Substitutions in a minibinder directed at a DUF1849 domain-containing protein

The site on this Pseudomonadota DUF1849 domain-containing protein posed a problem of mixed chemistry. Its strands presented aromatic and aliphatic side chains interspersed with acidic ones, and its loops added more carboxylates and polar backbone groups. A binder had to cover the nonpolar surface while leaving the polar groups with partners or access to water.

Target sequence: METFQNRSQPRTTYAVLAALLLAASPLQVANAKVGSNMVAHKAFYQMEMGDRQQTSQIVNINGRSAFAIERDCTGWRSIEDYMIQFVAENGGMDSVLSHFESWEADSGDKYSFDIMEESSFEGRKDFGGFVELDGSDAGNAYFTMAPDSAITLPSGTMFPIGHVQKILKNAESGEKIMAATVFTGAEPDSALMRTSTVVGGWREAPAGELGSLGEDGYWQINVAYFKPTATAAEPAYEIAFSMQNNGLVRGYEINYGDFSITANLTSAEPVETRDCS

Starting binder, 92 residues: MGEYLFYLVLKVQLRFLTQFIKMSLSDDQFKKLVKDIEDYEKENNVTGLVDKIDLYKKVKKVVDKFILEGISKDELAEEVKEKVYEVLAKAQ

A model of the two together, with the target as the first chain:
């Protein structure tokens, strides 16, 4: 009913005319019509605990997160920073500071990641890894914490930025359901997940004080994550995104079953794209 | 996006569950429980934070029940061990 209509309504004749009115800048327009609308940016979030069941072992969550996506000449660099305090039902606390950094090639066949975590329980931990996919067959993932063994990845494995780009492309084309296997680059036993994505409707919602990053609304997107070998209908966890076409996330929620975490955008800023001429 | 956060939060959840069980046992009993779980996982190639959290939630339920019944730490450790083996046997 509130059907997916990717256009501002209906016949987009005005959009074509608007593009013609911008003909004074043909060279910039040519670059702006690339299939992906994703732009380099930084975004900052306030994090809180959402809904919680009585049986949850975690009773409070408070913190901040930051996401940065940057363009280089052949791929995307992604940064996730977290500063979070967790409180257990018995009053115990864990304070976590972490930095996740990755790079993925435009070709979709190479990915690297580095992680620094510091927590009250385990102190400082640094690790990372590298993936190379091999066209016709499974690729391999190598981890600094398990240097003598590789993990085989199925053909068609995606990396996180490519996954988001595909979701947004599908949203724009009206394709509302998508399955993908995604390698995220955490520890070996958690890095590869099978996903099921549902693209909800576009929501009209002006962005407020976001300058050039702000759009007229966002997609409601839900991603369910499953262990690679899982046959159960219930996912391991779900993430809901309020995501603009340009990749800016206005908020997200991760549902762990017996509790959730919500993150709401507090600010965002554009990032300069590197010149690759 | 958010996939790393999922992993991070599961690790915290497991740490809290582990700490609860540790505080409910003597040091020797806790070390033996952990070794038994690790030996089982190694022998059966069982890995994964989600599976470990599920196991530790079951262990915590057993511990909570016995604490409410007033069972001593020494008695509790034996019954928790039996319940853990029961859960591990069903996972095969």
């Amino acid at each position: 009913m509130e059907t997916f209509q990717n256009r501002s309504q209906p016949r987009t004749t005005y959009a074509v005319l608007a593009a013609l009115l911008l003909a004074a800048s043909p060279l910039q327009v040519a670059n702006a019509k690339v299939g992906s609308n994703m732009v380099a940016h930084k975004a900052f979030y306030q994090m809180e605990m959402g809904d919680r069941q009585q049986t949850s072992q975690i009773v409070n969550i408070n913190g901040r997160s930051a996401f940065a996506i940057e363009r280089d000449c052949t791929g995307w660099r992604s940064i996730e920073d977290y500063m979070i305090q967790f409180v257990a039902e018995n009053g115990g606390m864990d304070s976590v500071l972490s930095h996740f950094e990755s790079w993925e090639a435009d070709s979709g066949d190479k990915y690297s990641f580095d992680i620094m975590e510091e927590s009250s329980f385990e102190g400082r931990k640094d690790f990372g890894g590298f993936v190379e996919l091999d066209g016709s067959d499974a690729g391999n993932a190598y981890f600094t914490m398990a240097p003598d063994s590789a993990i085989t990845l199925p053909s068609g494995t995606m990396f996180p930025i490519g996954h988001v780009q595909k979701i947004l492309k599908n949203a724009e084309s009206g394709e509302k359901i998508m399955a993908a296997t995604v390698f995220t680059g955490a520890e070996p036993d958690s890095a590869l997940m099978r996903t099921s994505t549902v693209v909800g409707g576009w929501r009209e919602a002006p962005a407020g004080e976001l300058g050039s990053l702000g759009e007229d609304g966002y997609w409601q997107i839900n991603v369910a994550y499953f262990k690679p070998t899982a046959t159960a209908a219930e996912p391991a966890y779900e993430i809901a995104f309020s995501m603009q076409n340009n990749g800016l996330v206005r908020g997200y929620e991760i549902n762990y079953g017996d509790f959730s975490i919500t993150a709401n955008l507090t600010s965002a800023e554009p990032v300069e794209t590197r010149d690759c001429s | 996006m958010g996939e790393y956060l999922f992993y991070l939060v599961l690790k915290v959840q497991l740490r809290f569950l582990t700490q609860f069980i540790k505080m409910s046992l003597s040091d020797d009993q806790f070390k033996k429980l952990v070794k038994d779980i690790e030996d089982y996982e190694k022998e059966n190639n069982v890995t994964g934070l989600v599976d470990k959290i599920d196991l530790y939630k079951k262990v915590k339920k057993v511990v909570d029940k016995f604490i409410l019944e007033g069972i001593s730490k020494d008695e509790l450790a034996e019954e928790v061990k039996e319940k853990v083996y029961e859960v591990l046997a069903k996972a095969q």

All structures and binding effects described here were computed, and none was measured. In the starting model, the binder's first helix laid Tyr4, Leu5, Leu8, Val9, Val12 and Phe16 against the target's strands. A script chose each substitution and applied it to the best design so far, called the incumbent.

Trial 1. The substitution p.Tyr7Gln, in the first helix, improved predicted binding. Tyrosine had rested against the target's Ala186, Glu187 and Ser190 and hydrogen-bonded to Glu187. Glutamine stayed in touch with Ser190 and bonded to the backbone of Gly185 and Glu187, suggesting that a flexible amide suited this loop's main chain better than a bulky ring did. The variant became the incumbent.

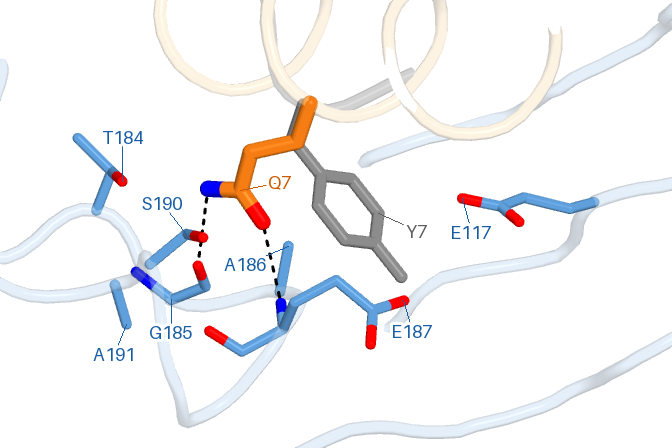
The p.Tyr7Gln site, with the old side chain in gray, the new one in orange and target residues, including Gly185, Glu187 and Ser190, in blue. The close-ups each come from a single predicted structure, whose polar contacts are dashed; the text counts only contacts that most of the models share.

Trial 2. Further along the helix, p.Arg15Lys was predicted to destabilize the complex strongly. Arginine had formed salt bridges with the target's Asp94 and Glu122 and touched Phe121, whereas lysine engaged only Asp94. Keeping the charge therefore did not keep the interactions, perhaps because an ammonium group spans neighboring partners less readily than a broad guanidinium. The incumbent stood.

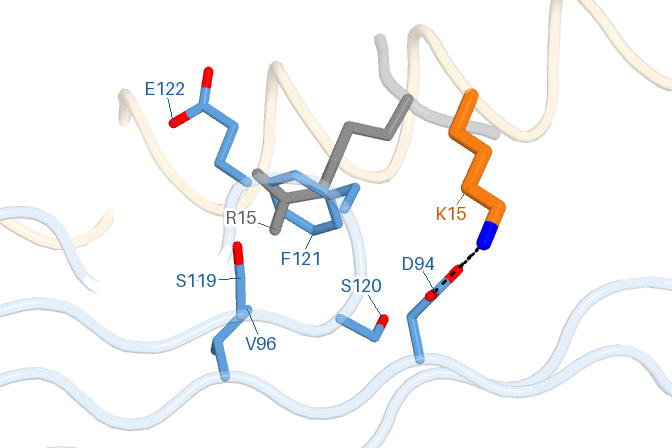
The p.Arg15Lys site with target Asp94, Phe121 and Glu122.

Trial 3. With p.Met23Glu, predicted binding was essentially unchanged. Both side chains merely grazed the target's Asn90, so this part of the first helix was probably too peripheral for a new charge to matter. Methionine was retained.

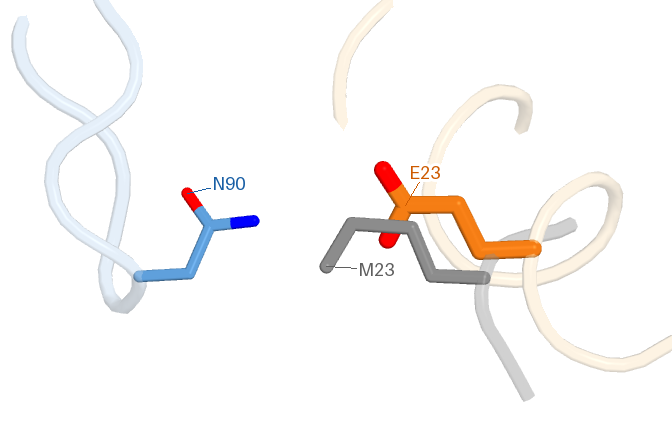
The p.Met23Glu site beside target Asn90.

Trial 4. The predicted effect of p.Phe6Leu, early in the first helix, was about neutral. Phenylalanine had lain against the target's Tyr237 and Tyr256. Leucine contacted Tyr225, Tyr237, Ile239 and Ile254 and made a backbone hydrogen bond to Tyr256. This hydrophobic patch apparently accepted either a ring or a branched chain, and the substitution was not carried forward.

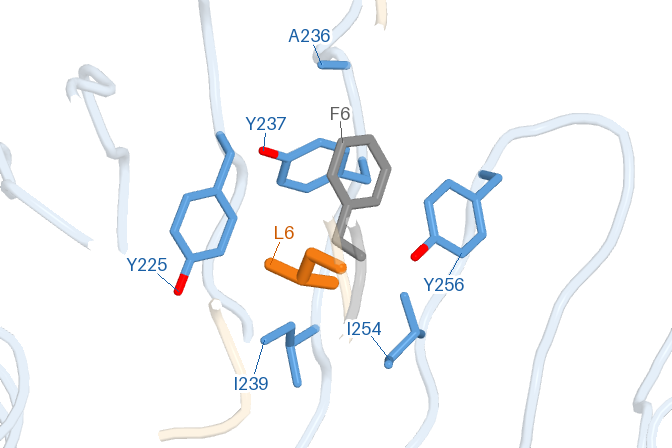
The p.Phe6Leu site among target Tyr225, Tyr237, Ile239, Ile254 and Tyr256.

Trial 5. In the loop before the binder's third helix, p.Leu49Asp was predicted to stabilize the complex strongly. Leucine had touched the target's Glu187 and bonded through its backbone to Ser190, while aspartate lay against Pro188 and Asp189. Elsewhere, binder Phe6 reached target Ile254, binder Leu8 reached target Ser98, and binder Gln13 bonded to the backbone of target Tyr256, although binder Leu10 and Phe16 lost some packing. An acid beside another acid did not readily explain the gain, which may have come from a change in how the binder was seated. This variant, carrying Gln7 and Asp49, became the incumbent.

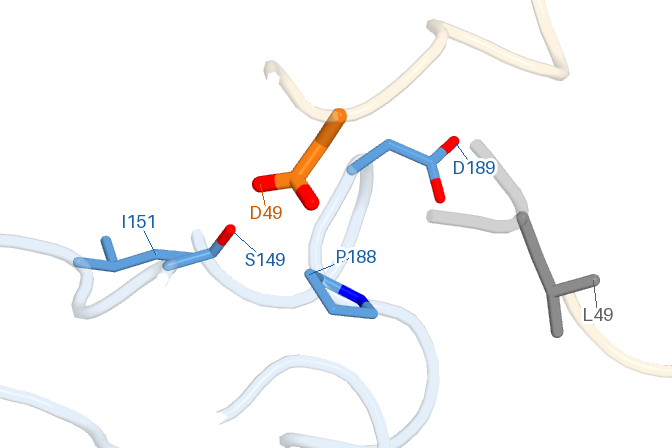
The p.Leu49Asp site with target Pro188 and Asp189, the old binder superimposed on the new pose.

Trial 6. The first-helix substitution p.Phe20Arg greatly reduced predicted binding. The phenyl ring had leaned on the target's Gln57, but arginine found no lasting partner, and binder Gln13 lost its bond to the backbone of target Tyr256. A flat nonpolar face may have supported this edge of the interface in a way that a flexible cation could not. Phenylalanine stayed.

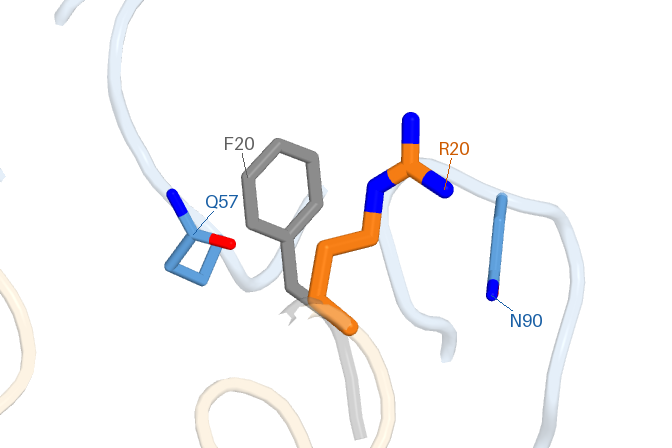
The p.Phe20Arg site with target Gln57 and Asn90.

Trial 7. Midway along the first helix, p.Val12Gln left predicted binding about the same. Glutamine preserved valine's contact with the target's Phe86, reached Val96 and hydrogen-bonded to Asp94. The cost of desolvating an amide, or the accompanying loss of the bond from binder Gln13 to target Tyr256, may have offset those additions. The incumbent was kept.

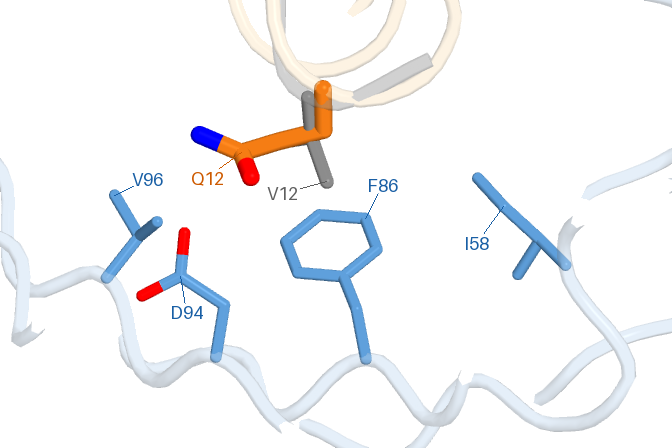
The p.Val12Gln site with target Phe86, Asp94 and Val96.

Trial 8. One turn later, p.Phe16Tyr had no appreciable predicted effect. Both rings contacted the target's Ile58, Phe86, Ala88 and Asp94, with tyrosine exchanging Phe121 for Gln57 and adding a hydrogen bond to Asp94. The shared aromatic packing probably mattered more than the hydroxyl, whose new bond would have replaced one to water. Tyrosine was not adopted.

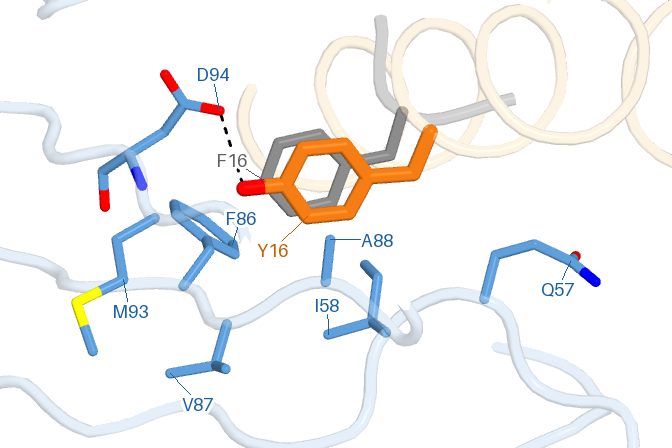
The p.Phe16Tyr site with target Gln57, Ile58, Phe86, Ala88 and Asp94.

Trial 9. Predicted binding was practically unaltered by p.Gln13Tyr in the same helix. Glutamine had hydrogen-bonded to the target's Asp258 and Tyr256 backbone. Tyrosine kept the Asp258 bond and a contact with Phe259, but turned to the Gln57 backbone and touched Ile58. This looked like an even trade between two target loops, and glutamine remained.

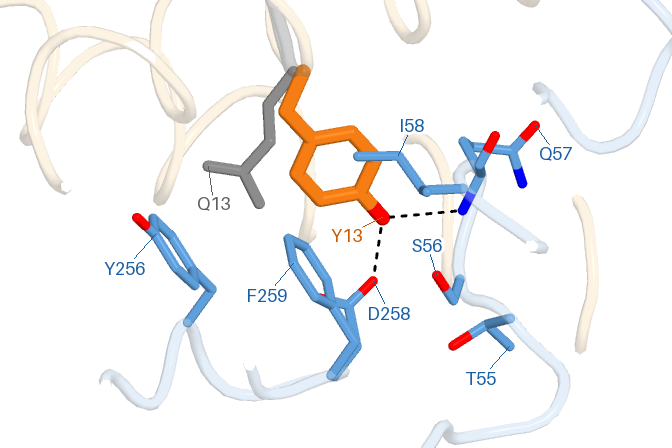
The p.Gln13Tyr site with target Gln57, Ile58, Tyr256, Asp258 and Phe259.

Trial 10. For p.Phe20His, the predicted effect was negative. Where phenylalanine had rested on the target's Gln57, histidine only brushed Gln57 and Glu89. The binder also shifted, losing the bond between its Leu5 backbone and target Tyr256. Together with the arginine result, this suggested a preference for a large nonpolar side chain that a smaller, polar ring could not satisfy. The incumbent was unaltered.

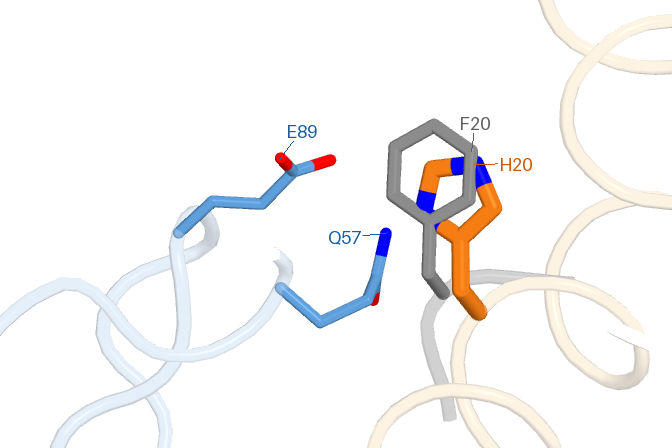
The p.Phe20His site with target Gln57 and Glu89.

Trial 11. At the start of the first helix, p.Glu3Ala was predicted neither to stabilize nor to destabilize the complex noticeably. Alanine still touched the target's Thr184 and Tyr225 but lacked glutamate's hydrogen bond to Tyr225, and binder Arg15 lost its salt bridge to target Glu122. Neither interaction appeared essential in this setting. Glutamate was left in place.

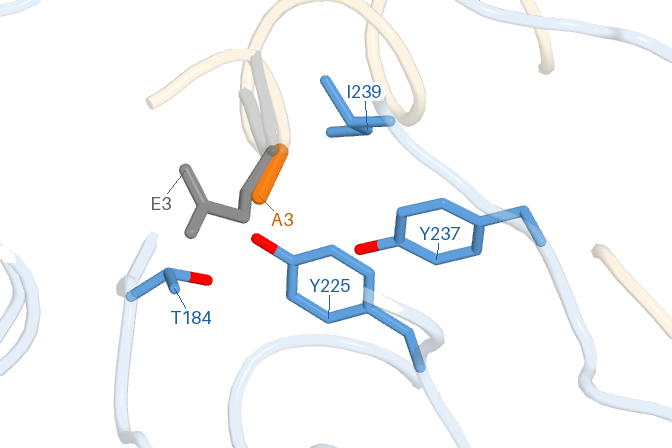
The p.Glu3Ala site with target Thr184 and Tyr225.

Trial 12. The loop substitution p.Val50Trp made little difference to predicted binding. Valine had scarcely reached the target's Asp189, whereas tryptophan met Phe4 near the target's amino terminus. That aromatic contact lay outside the main site and seemed to add little, so valine was retained.

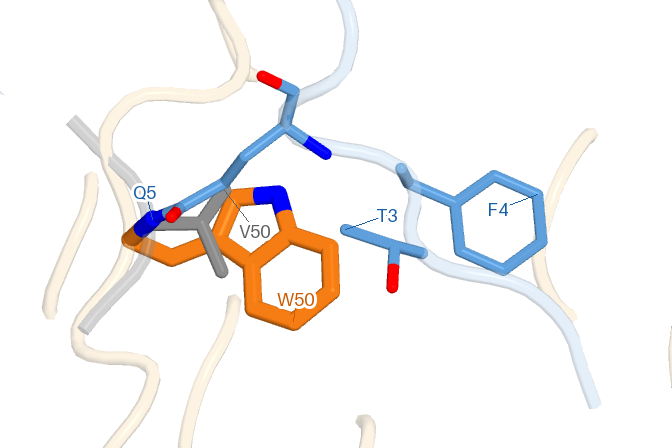
The p.Val50Trp site with target Thr3, Phe4 and Gln5.

Trial 13. After p.Arg15Leu, predicted binding was roughly unchanged. Leucine gave up arginine's salt bridges to the target's Asp94 and Glu122 and settled against Phe121, which binder Val12 now touched as well. Lost salt bridges alone thus could not explain the lysine result, although that trial used an earlier incumbent. Plausibly, either bridging the acids or covering Phe121 served here, and lysine did neither. Arginine was kept.

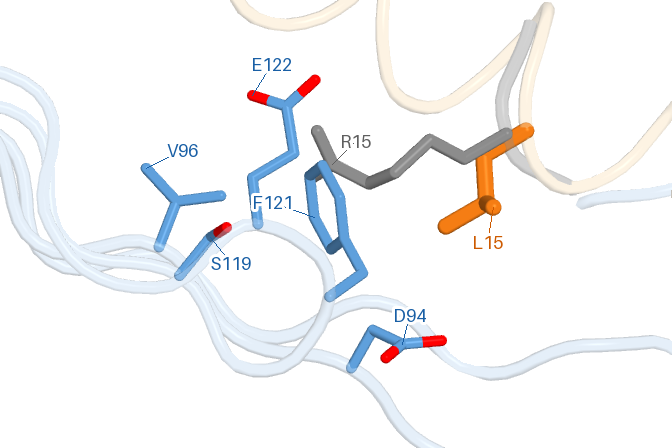
The p.Arg15Leu site with target Asp94, Phe121 and Glu122.

Trial 14. The predicted effect of p.Leu5Met, in the first helix, was negligible. Methionine reproduced leucine's contacts with the target's Met47, Tyr82, Tyr252 and Ile254, kept the backbone bond to Tyr256 and extended to Ile261. Leucine presumably filled this hydrophobic pocket well enough already, and it stayed.

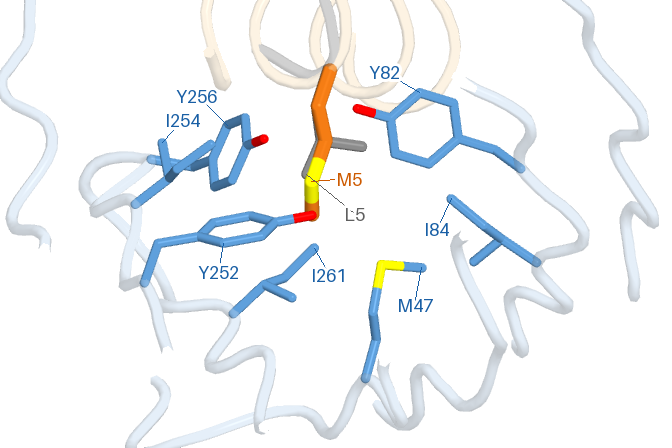
The p.Leu5Met site with target Met47, Tyr82, Tyr252, Ile254 and Ile261.

The best design overall came from trial 5 and combined p.Tyr7Gln with p.Leu49Asp. Its predicted binding was greatly improved over the start, and its interface was modelled with confidence.

Final binder: MGEYLFQLVLKVQLRFLTQFIKMSLSDDQFKKLVKDIEDYEKENNVTGDVDKIDLYKKVKKVVDKFILEGISKDELAEEVKEKVYEVLAKAQ

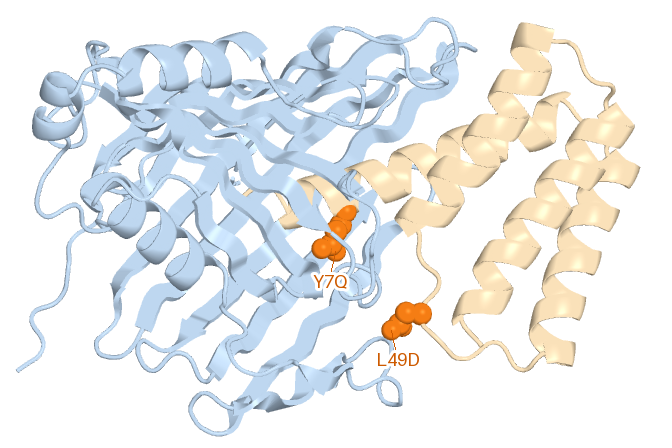
The final complex, with the target in pale blue, the binder in pale orange and the side chains introduced by p.Tyr7Gln and p.Leu49Asp as orange spheres.

Overall, the predictions favored a helix with a largely hydrophobic face against the target's strands and polar side chains along its margins. Binder Met1, Tyr4, Leu8 and Val9 supplied packing and Lys11 paired with target Glu117 and Glu187, although none was varied. On the binder, position 5 accepted leucine or methionine, position 6 phenylalanine or leucine, position 12 valine or glutamine, and position 16 phenylalanine or tyrosine. Glutamine or tyrosine at position 13 could bond to target Asp258.

At the margins, the models favored binder Gln7 against the target's loop backbone, aspartate over leucine at position 49, phenylalanine at position 20, and arginine or leucine at position 15. The final model also engaged the third helix, with binder Lys52 paired to target Glu187 and Asp189 and binder Tyr56 bonded to target Asp258, but those positions went untested. The predictions argued against lysine at binder position 15 and arginine or histidine at position 20, and they gave no reason to expect that an extra contact or hydrogen bond would by itself strengthen binding.